User: The target is the flavin reductase (DIM6/NTAB) family NADH-FMN oxidoreductase RutF, from Hyphomicrobiales.

Target sequence: MSERRLHHADSGAFRSAMRTLSSGVAIVACGDETRRTGCTVTALASLSLTPPTLIVSLSRSSATLAAIREAGAFSVNLLSARHEELAQRFSGRGGVHGARRFDGADWTTLATGAPVLADAIAAFDCLVEEAIERHSHAIVLGAVVSLREGAEEPALAHWRGAFSAFR

Starting minibinder: ATEAELEAFVKKHAGNILRMAKDVVRNAPPGEPPYKKIQNLYKILVKYFPANGMDATDAELRQIAYNAIKRGKKEVAEEAAQ

Modelled complex:
């Protein structure tokens, strides 16, 4: 066999294959009542139980990432299936930006002052431990300093580019 | 430590904690991401609290650092404006 240089897989093929991964859906939120922002994410995972730590992946072009880097605090709000319209809005549907994304839902705070969705299935209040830039994104490590458990409800799911419900 | 004991310690040491926070803010390297100020103070507090006989959880130290940097940034800015 000839020596051929190894290359990364085709990006289009990679994106297509990743659509087969079923995911929960969350809103990452940051800022105070006067200047808050957030975005819908599926790139979320538990990193550690001891101490409680999570990760989220955010685009380097994200206003939410910029706000997190400035403030050092953020929330992760796990969504119910009934939050589909909210998830679409925080993904940019309707061209809604910044603080206006928060309209029509109830937001509170826990320890850090980051906005917390009052009726999330679960919400995690985080202080930034690290934000690691790689390629087009940053991996944000969140030290979970407070949390809130909501009512048992079907979780909002994302699969093959569409929202659905975990039952 | 109890929540009350921690509150008393933070109140007793508030001046020192704020001074350390303001030093971190003033000495931050150019171009350093803003959240790093909180992490840098946290690393100092991890040593400071046990050295002064106070045991605090990791979450408590992170929150105290966050609050102190927030206040320290505000005070440094106000001092520069005078």
């Amino acid at each position: 066999m000839s020596e051929r240089r190894l290359h990364h897989a085709d990006s289009g093929a990679f994106r297509s294959a990743m659509r087969t991964l079923s995911s929960g859906v969350a809103i990452v939120a940051c800022g105070d009542e006067t200047r808050r922002t957030g975005c819908t994410v599926t790139a979320l995972a538990s990193l550690s139980l001891t101490p409680p730590t999570l990760i989220v992946s955010l685009s380097r072009s994200s206003a939410t990432l910029a706000a997190i880097r400035e403030a050092g605090a953020f929330s992760v709000n796990l969504l119910s299936a009934r939050h589909e319209e909210l998830a679409q809005r925080f993904s940019g549907r309707g061209g809604v930006h910044g603080a206006r994304r928060f309209d029509g839902a109830d937001w509170t705070t826990l320890a850090t002052g980051a906005p917390v969705l009052a009726d999330a299935i679960a919400a995690f209040d985080c202080l930034v431990e690290e934000a690691i830039e790689r390629h087009s994104h940053a991996i944000v490590l969140g030290a979970v300093v407070s949390l809130r458990e909501g009512a048992e409800e079907p979780a909002l799911a994302h699969w093959r580019g569409a929202f659905s419900a975990f039952r | 430590a109890t929540e009350a004991e921690l509150e008393a310690f933070v109140k007793k040491h508030a001046g020192n904690i704020l001074r350390m926070a303001k030093d971190v803010v003033r000495n931050a390297p150019p171009g350093e991401p803003p959240y790093k100020k909180i992490q840098n103070l946290y690393k100092i507090l991890v040593k400071y609290f046990p050295a002064n006989g106070m045991d605090a959880t990791d979450a408590e130290l992170r929150q105290i650092a966050y609050n102190a940097i927030k206040r320290g940034k505000k005070e440094v800015a106000e001092e520069a404006a005078q």

All structures and binding changes here are computed predictions, not laboratory measurements.

Binder Ala59, in helix 3, rests against target Val145. What does A59M do to affinity?

Model: It sharply reduces predicted affinity. No reliable bound arrangement emerges; methionine may be too bulky here.

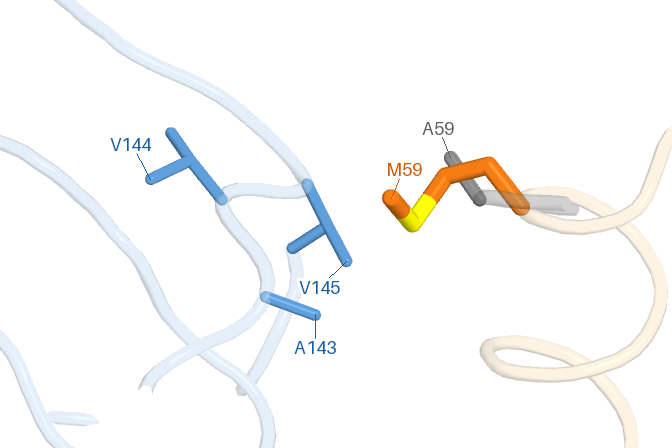
A59M near target Ala143, Val144 and Val145, with the old side chain gray, the new orange and target residues blue. The close-ups each come from a single predicted structure, whose polar contacts are dashed; the description keeps to bonds found in a majority of the models.

User: Binder Lys36, in helix 2, forms a salt bridge with target Glu130. Does K36N make the binder stickier?

Model: No, it is predicted to be far less sticky. The binder's placement becomes uncertain, perhaps because short, neutral asparagine cannot replace the charge pairing.

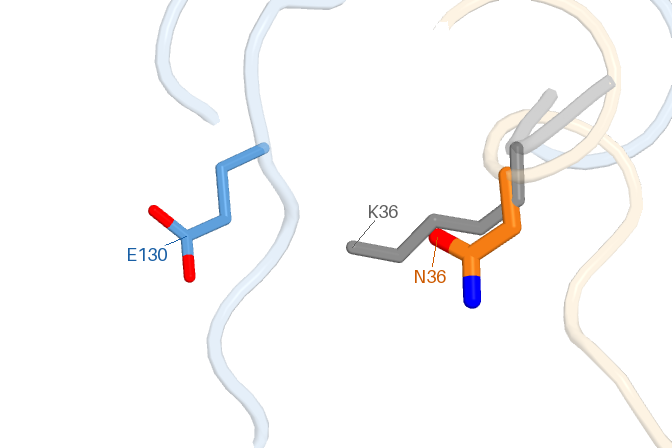
K36N beside target Glu130.

User: Binder Tyr35, in helix 2, touches target Arg69, Val128, Glu130 and Ala131, hydrogen-bonding to the Arg69 and Ala131 backbones. Should I expect Y35T to boost binding?

Model: No, expect a steep decline. No convincing complex is modelled, and threonine probably cannot span this patch.

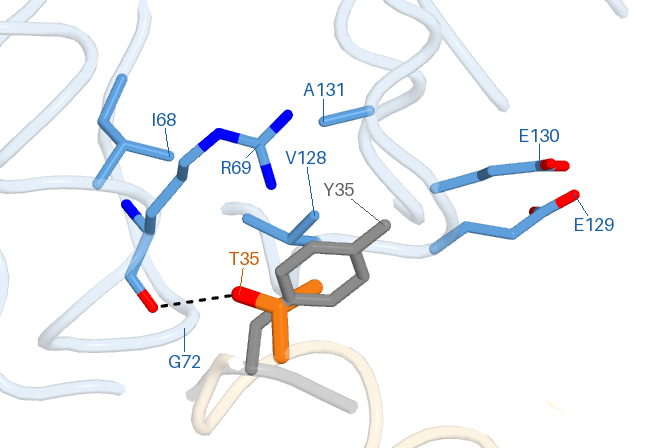
Y35T among target Arg69, Val128, Glu130 and Ala131.

User: Binder Pro34, in helix 2, lies against target Arg69 and Glu70. Describe the change in predicted affinity from P34T.

Model: Predicted affinity rises, making this the incumbent, the design to build on. Thr34 hydrogen-bonds to target Glu70 and, backbone to backbone, to Arg69, plausibly using the amide hydrogen proline lacks. Binder Gln39 also gains a bond to target Glu129.

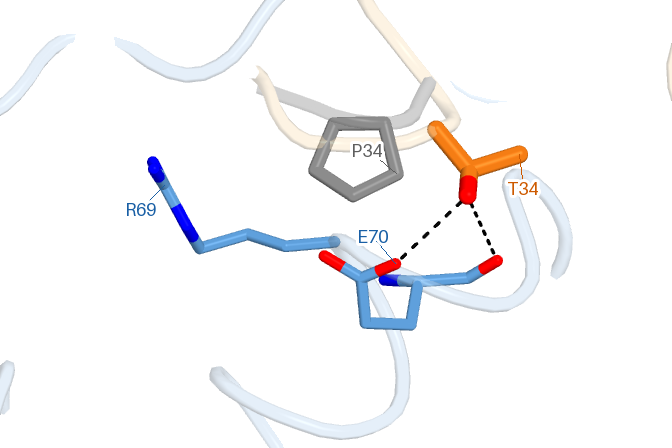
P34T beside target Arg69 and Glu70.

User: Binder Tyr35 retains its contacts. Is Y35L expected to increase affinity?

Model: No; a large decrease is expected, with no dependable docking. Hydrophobicity alone seems a poor substitute for tyrosine's ring and hydroxyl.

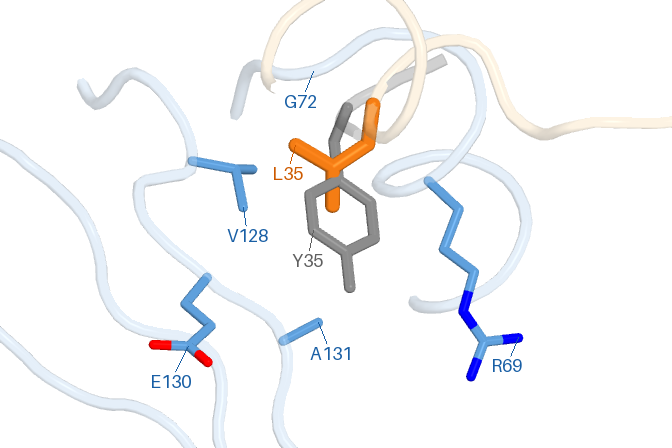
Y35L among target Arg69, Val128, Glu130 and Ala131.

User: Binder Pro33, in a loop, leans on target Arg69. What does P33K do to affinity?

Model: It reduces predicted affinity. Lysine still touches that arginine, but their positive charges probably repel.

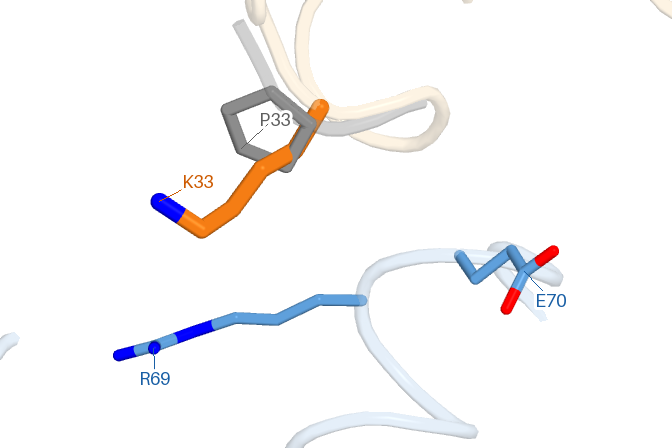
P33K near target Arg69 and Glu70.

User: Binder Arg62, in helix 3, makes a salt bridge with target Glu129. Does R62N make the binder stickier?

Model: No, much less sticky in the predictions. The complex is poorly defined, possibly because asparagine lacks both arginine's charge and its reach.

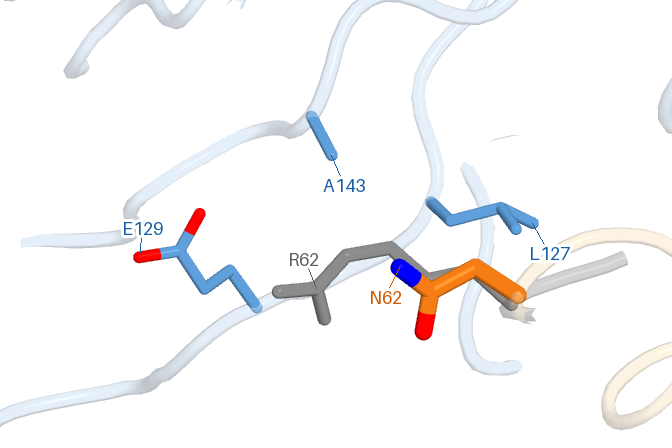
R62N near target Leu127, Glu129 and Ala143.

User: Binder Thr34 hydrogen-bonds to target Arg69 and Glu70. Should I expect T34V to boost binding?

Model: No, expect little change; the incumbent keeps threonine. Valine preserves the backbone bond to target Arg69 and touches Glu70 without hydrogen-bonding, suggesting threonine's hydroxyl is dispensable. Target Glu70 also trades a salt bridge with binder Lys73 for a hydrogen bond with binder Lys70.

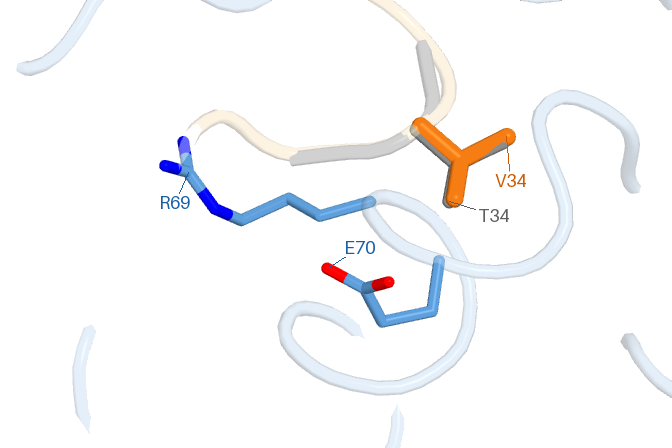
T34V beside target Arg69 and Glu70.

User: Binder Arg62 still pairs with target Glu129. Is R62E expected to increase affinity?

Model: No; a large decrease is expected. The binder cannot be placed reliably, plausibly because the glutamates repel.

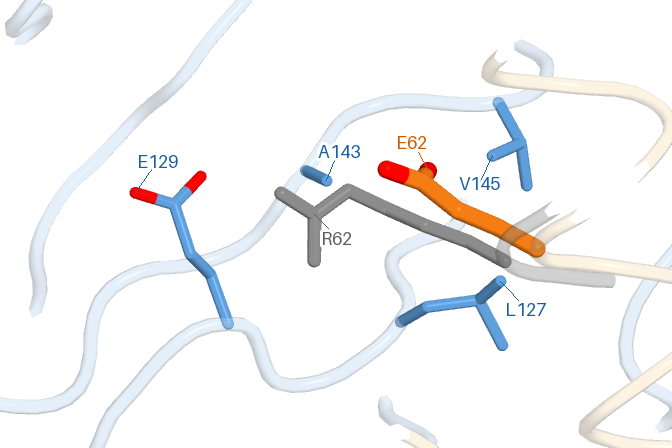
R62E near target Leu127, Glu129, Ala143 and Val145.

User: Binder Thr34 sits against target Glu70 and bonds to Arg69. What does T34R do to affinity?

Model: It lowers predicted affinity. Arginine keeps the backbone bonds and adds a salt bridge to target Glu70, while binder Tyr66 loses touch with target Gly72. These contacts do not readily explain the decline.

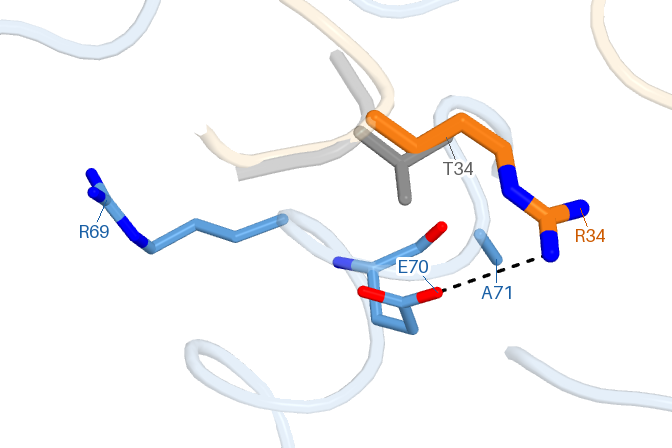
T34R beside target Arg69, Glu70 and Ala71.

User: Binder Tyr66, in helix 3, contacts target Gly72, Ala73 and Leu127 and hydrogen-bonds to the Thr112 backbone. Does Y66T make the binder stickier?

Model: No, it is modelled as far less sticky. Threonine only grazes target Ala71 and Leu127, and seems too short to reach Thr112.

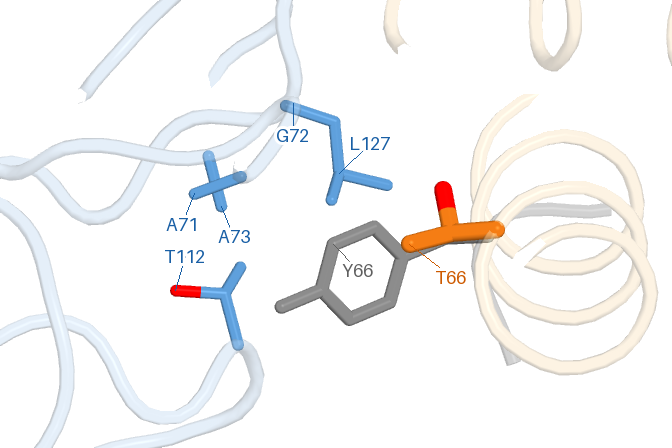
Y66T among target Ala71, Gly72, Ala73, Thr112 and Leu127.

User: Binder Gln39, in helix 2, hydrogen-bonds to the backbone of target Glu129. Should I expect Q39V to boost binding?

Model: Yes, a boost is predicted, and the replacement joins P34T in the incumbent. Valine merely brushes target Val128 and Glu129, so the benefit may be indirect: binder Ala59 and Arg62 now settle against target Val145 and Ala143, respectively.

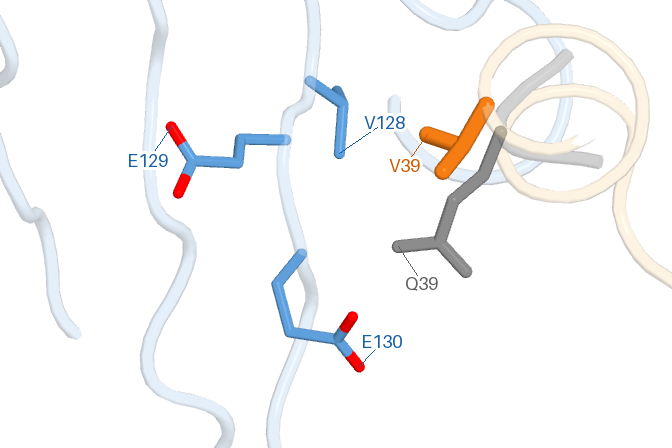
Q39V near target Val128, Glu129 and Glu130.

User: Binder Tyr66 now touches target Ala73 and Leu127, still bonding to Thr112. Describe the change in predicted affinity from Y66Q.

Model: Predicted affinity falls. Glutamine keeps the target Thr112 bond and Leu127 contact but loses Ala73. Its reach may explain why the drop is milder than in the threonine trial.

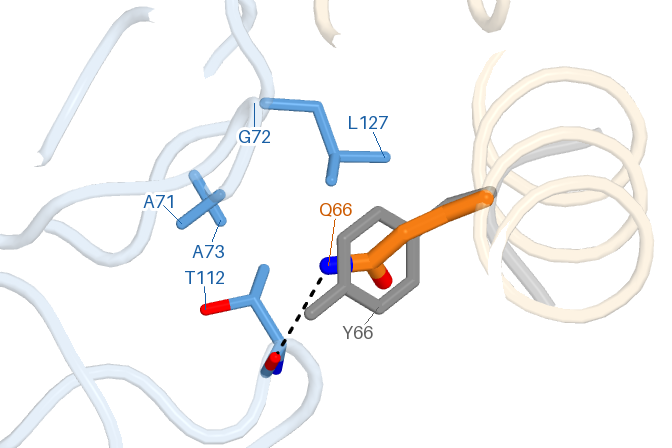
Y66Q among target Ala73, Thr112 and Leu127.

User: Binder Gln63, in helix 3, only skims target Ala111, Thr112, Leu127 and Val145. Is Q63M expected to increase affinity?

Model: Yes, an increase is expected, and the incumbent takes this replacement. Methionine nestles against target Ala111, Thr112 and Leu127, probably suiting this largely nonpolar patch better than an amide does. Binder Tyr66 also gains packing against target Thr112.

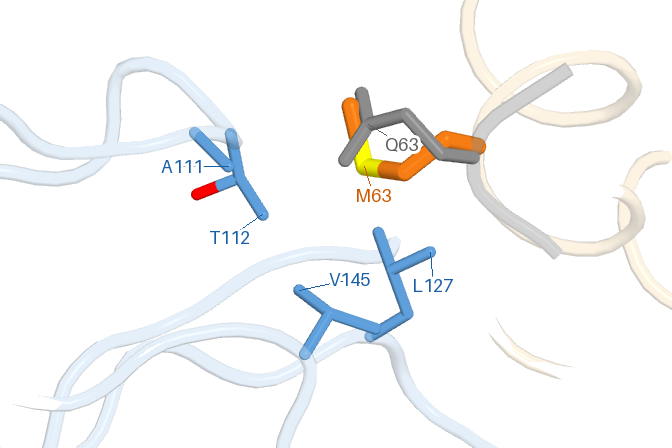
Q63M among target Ala111, Thr112, Leu127 and Val145.

User: Binder Arg62 pairs with target Glu129 and touches Ala143. What does R62L do to affinity?

Model: It reduces predicted affinity, so arginine stays. Leucine loses both interactions but meets target Leu127. That nonpolar contact may soften the loss relative to asparagine or glutamate, though those trials used an earlier incumbent.

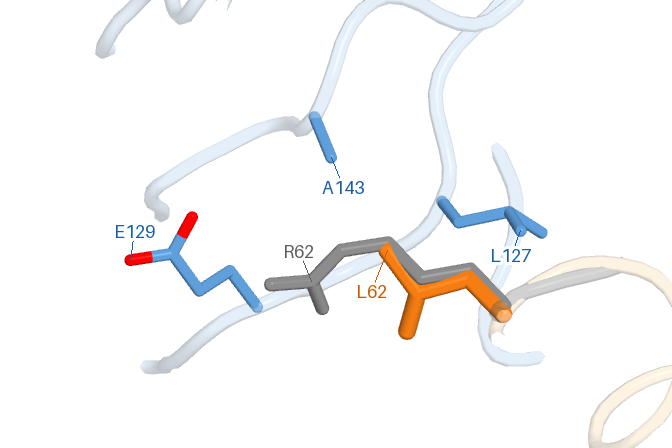
R62L near target Leu127, Glu129 and Ala143.

User: Which design ranks best overall?

Model: P34T+Q39V+Q63M, which has a confidently modelled interface and far better predicted binding than the start.

Its sequence: ATEAELEAFVKKHAGNILRMAKDVVRNAPPGEPTYKKIVNLYKILVKYFPANGMDATDAELRMIAYNAIKRGKKEVAEEAAQ

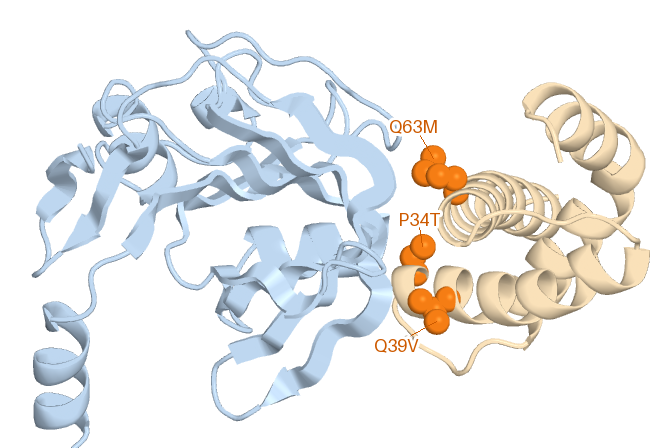
The whole final complex, target pale blue and binder pale orange, with the P34T+Q39V+Q63M side chains as orange spheres.

User: What does this target want from a binder?

Model: The predictions favor an interface carried by binder positions 33 to 35, 62, 63 and 66.

Around target Arg69 and Glu70, they prefer proline to lysine at binder position 33, followed by a compact residue with a backbone amide hydrogen, such as threonine or valine. Tyrosine at 35 spans from target Arg69 to Ala131. Valine is favored over glutamine at binder position 39, despite little direct contact.

Along binder helix 3, they favor arginine at 62 to pair with target Glu129, nonpolar methionine at 63 against target Leu127, and tyrosine at 66 to cover target Ala73 and reach the Thr112 backbone.

They argue against placing like charges beside target Arg69 or Glu129, shrinking either interface tyrosine, or putting arginine at binder position 34. They also favor keeping binder Ala59 small and Lys36 positive: neither is a main contact in the final complex, but the replacements tried there sharply weaken the starting design's predicted binding.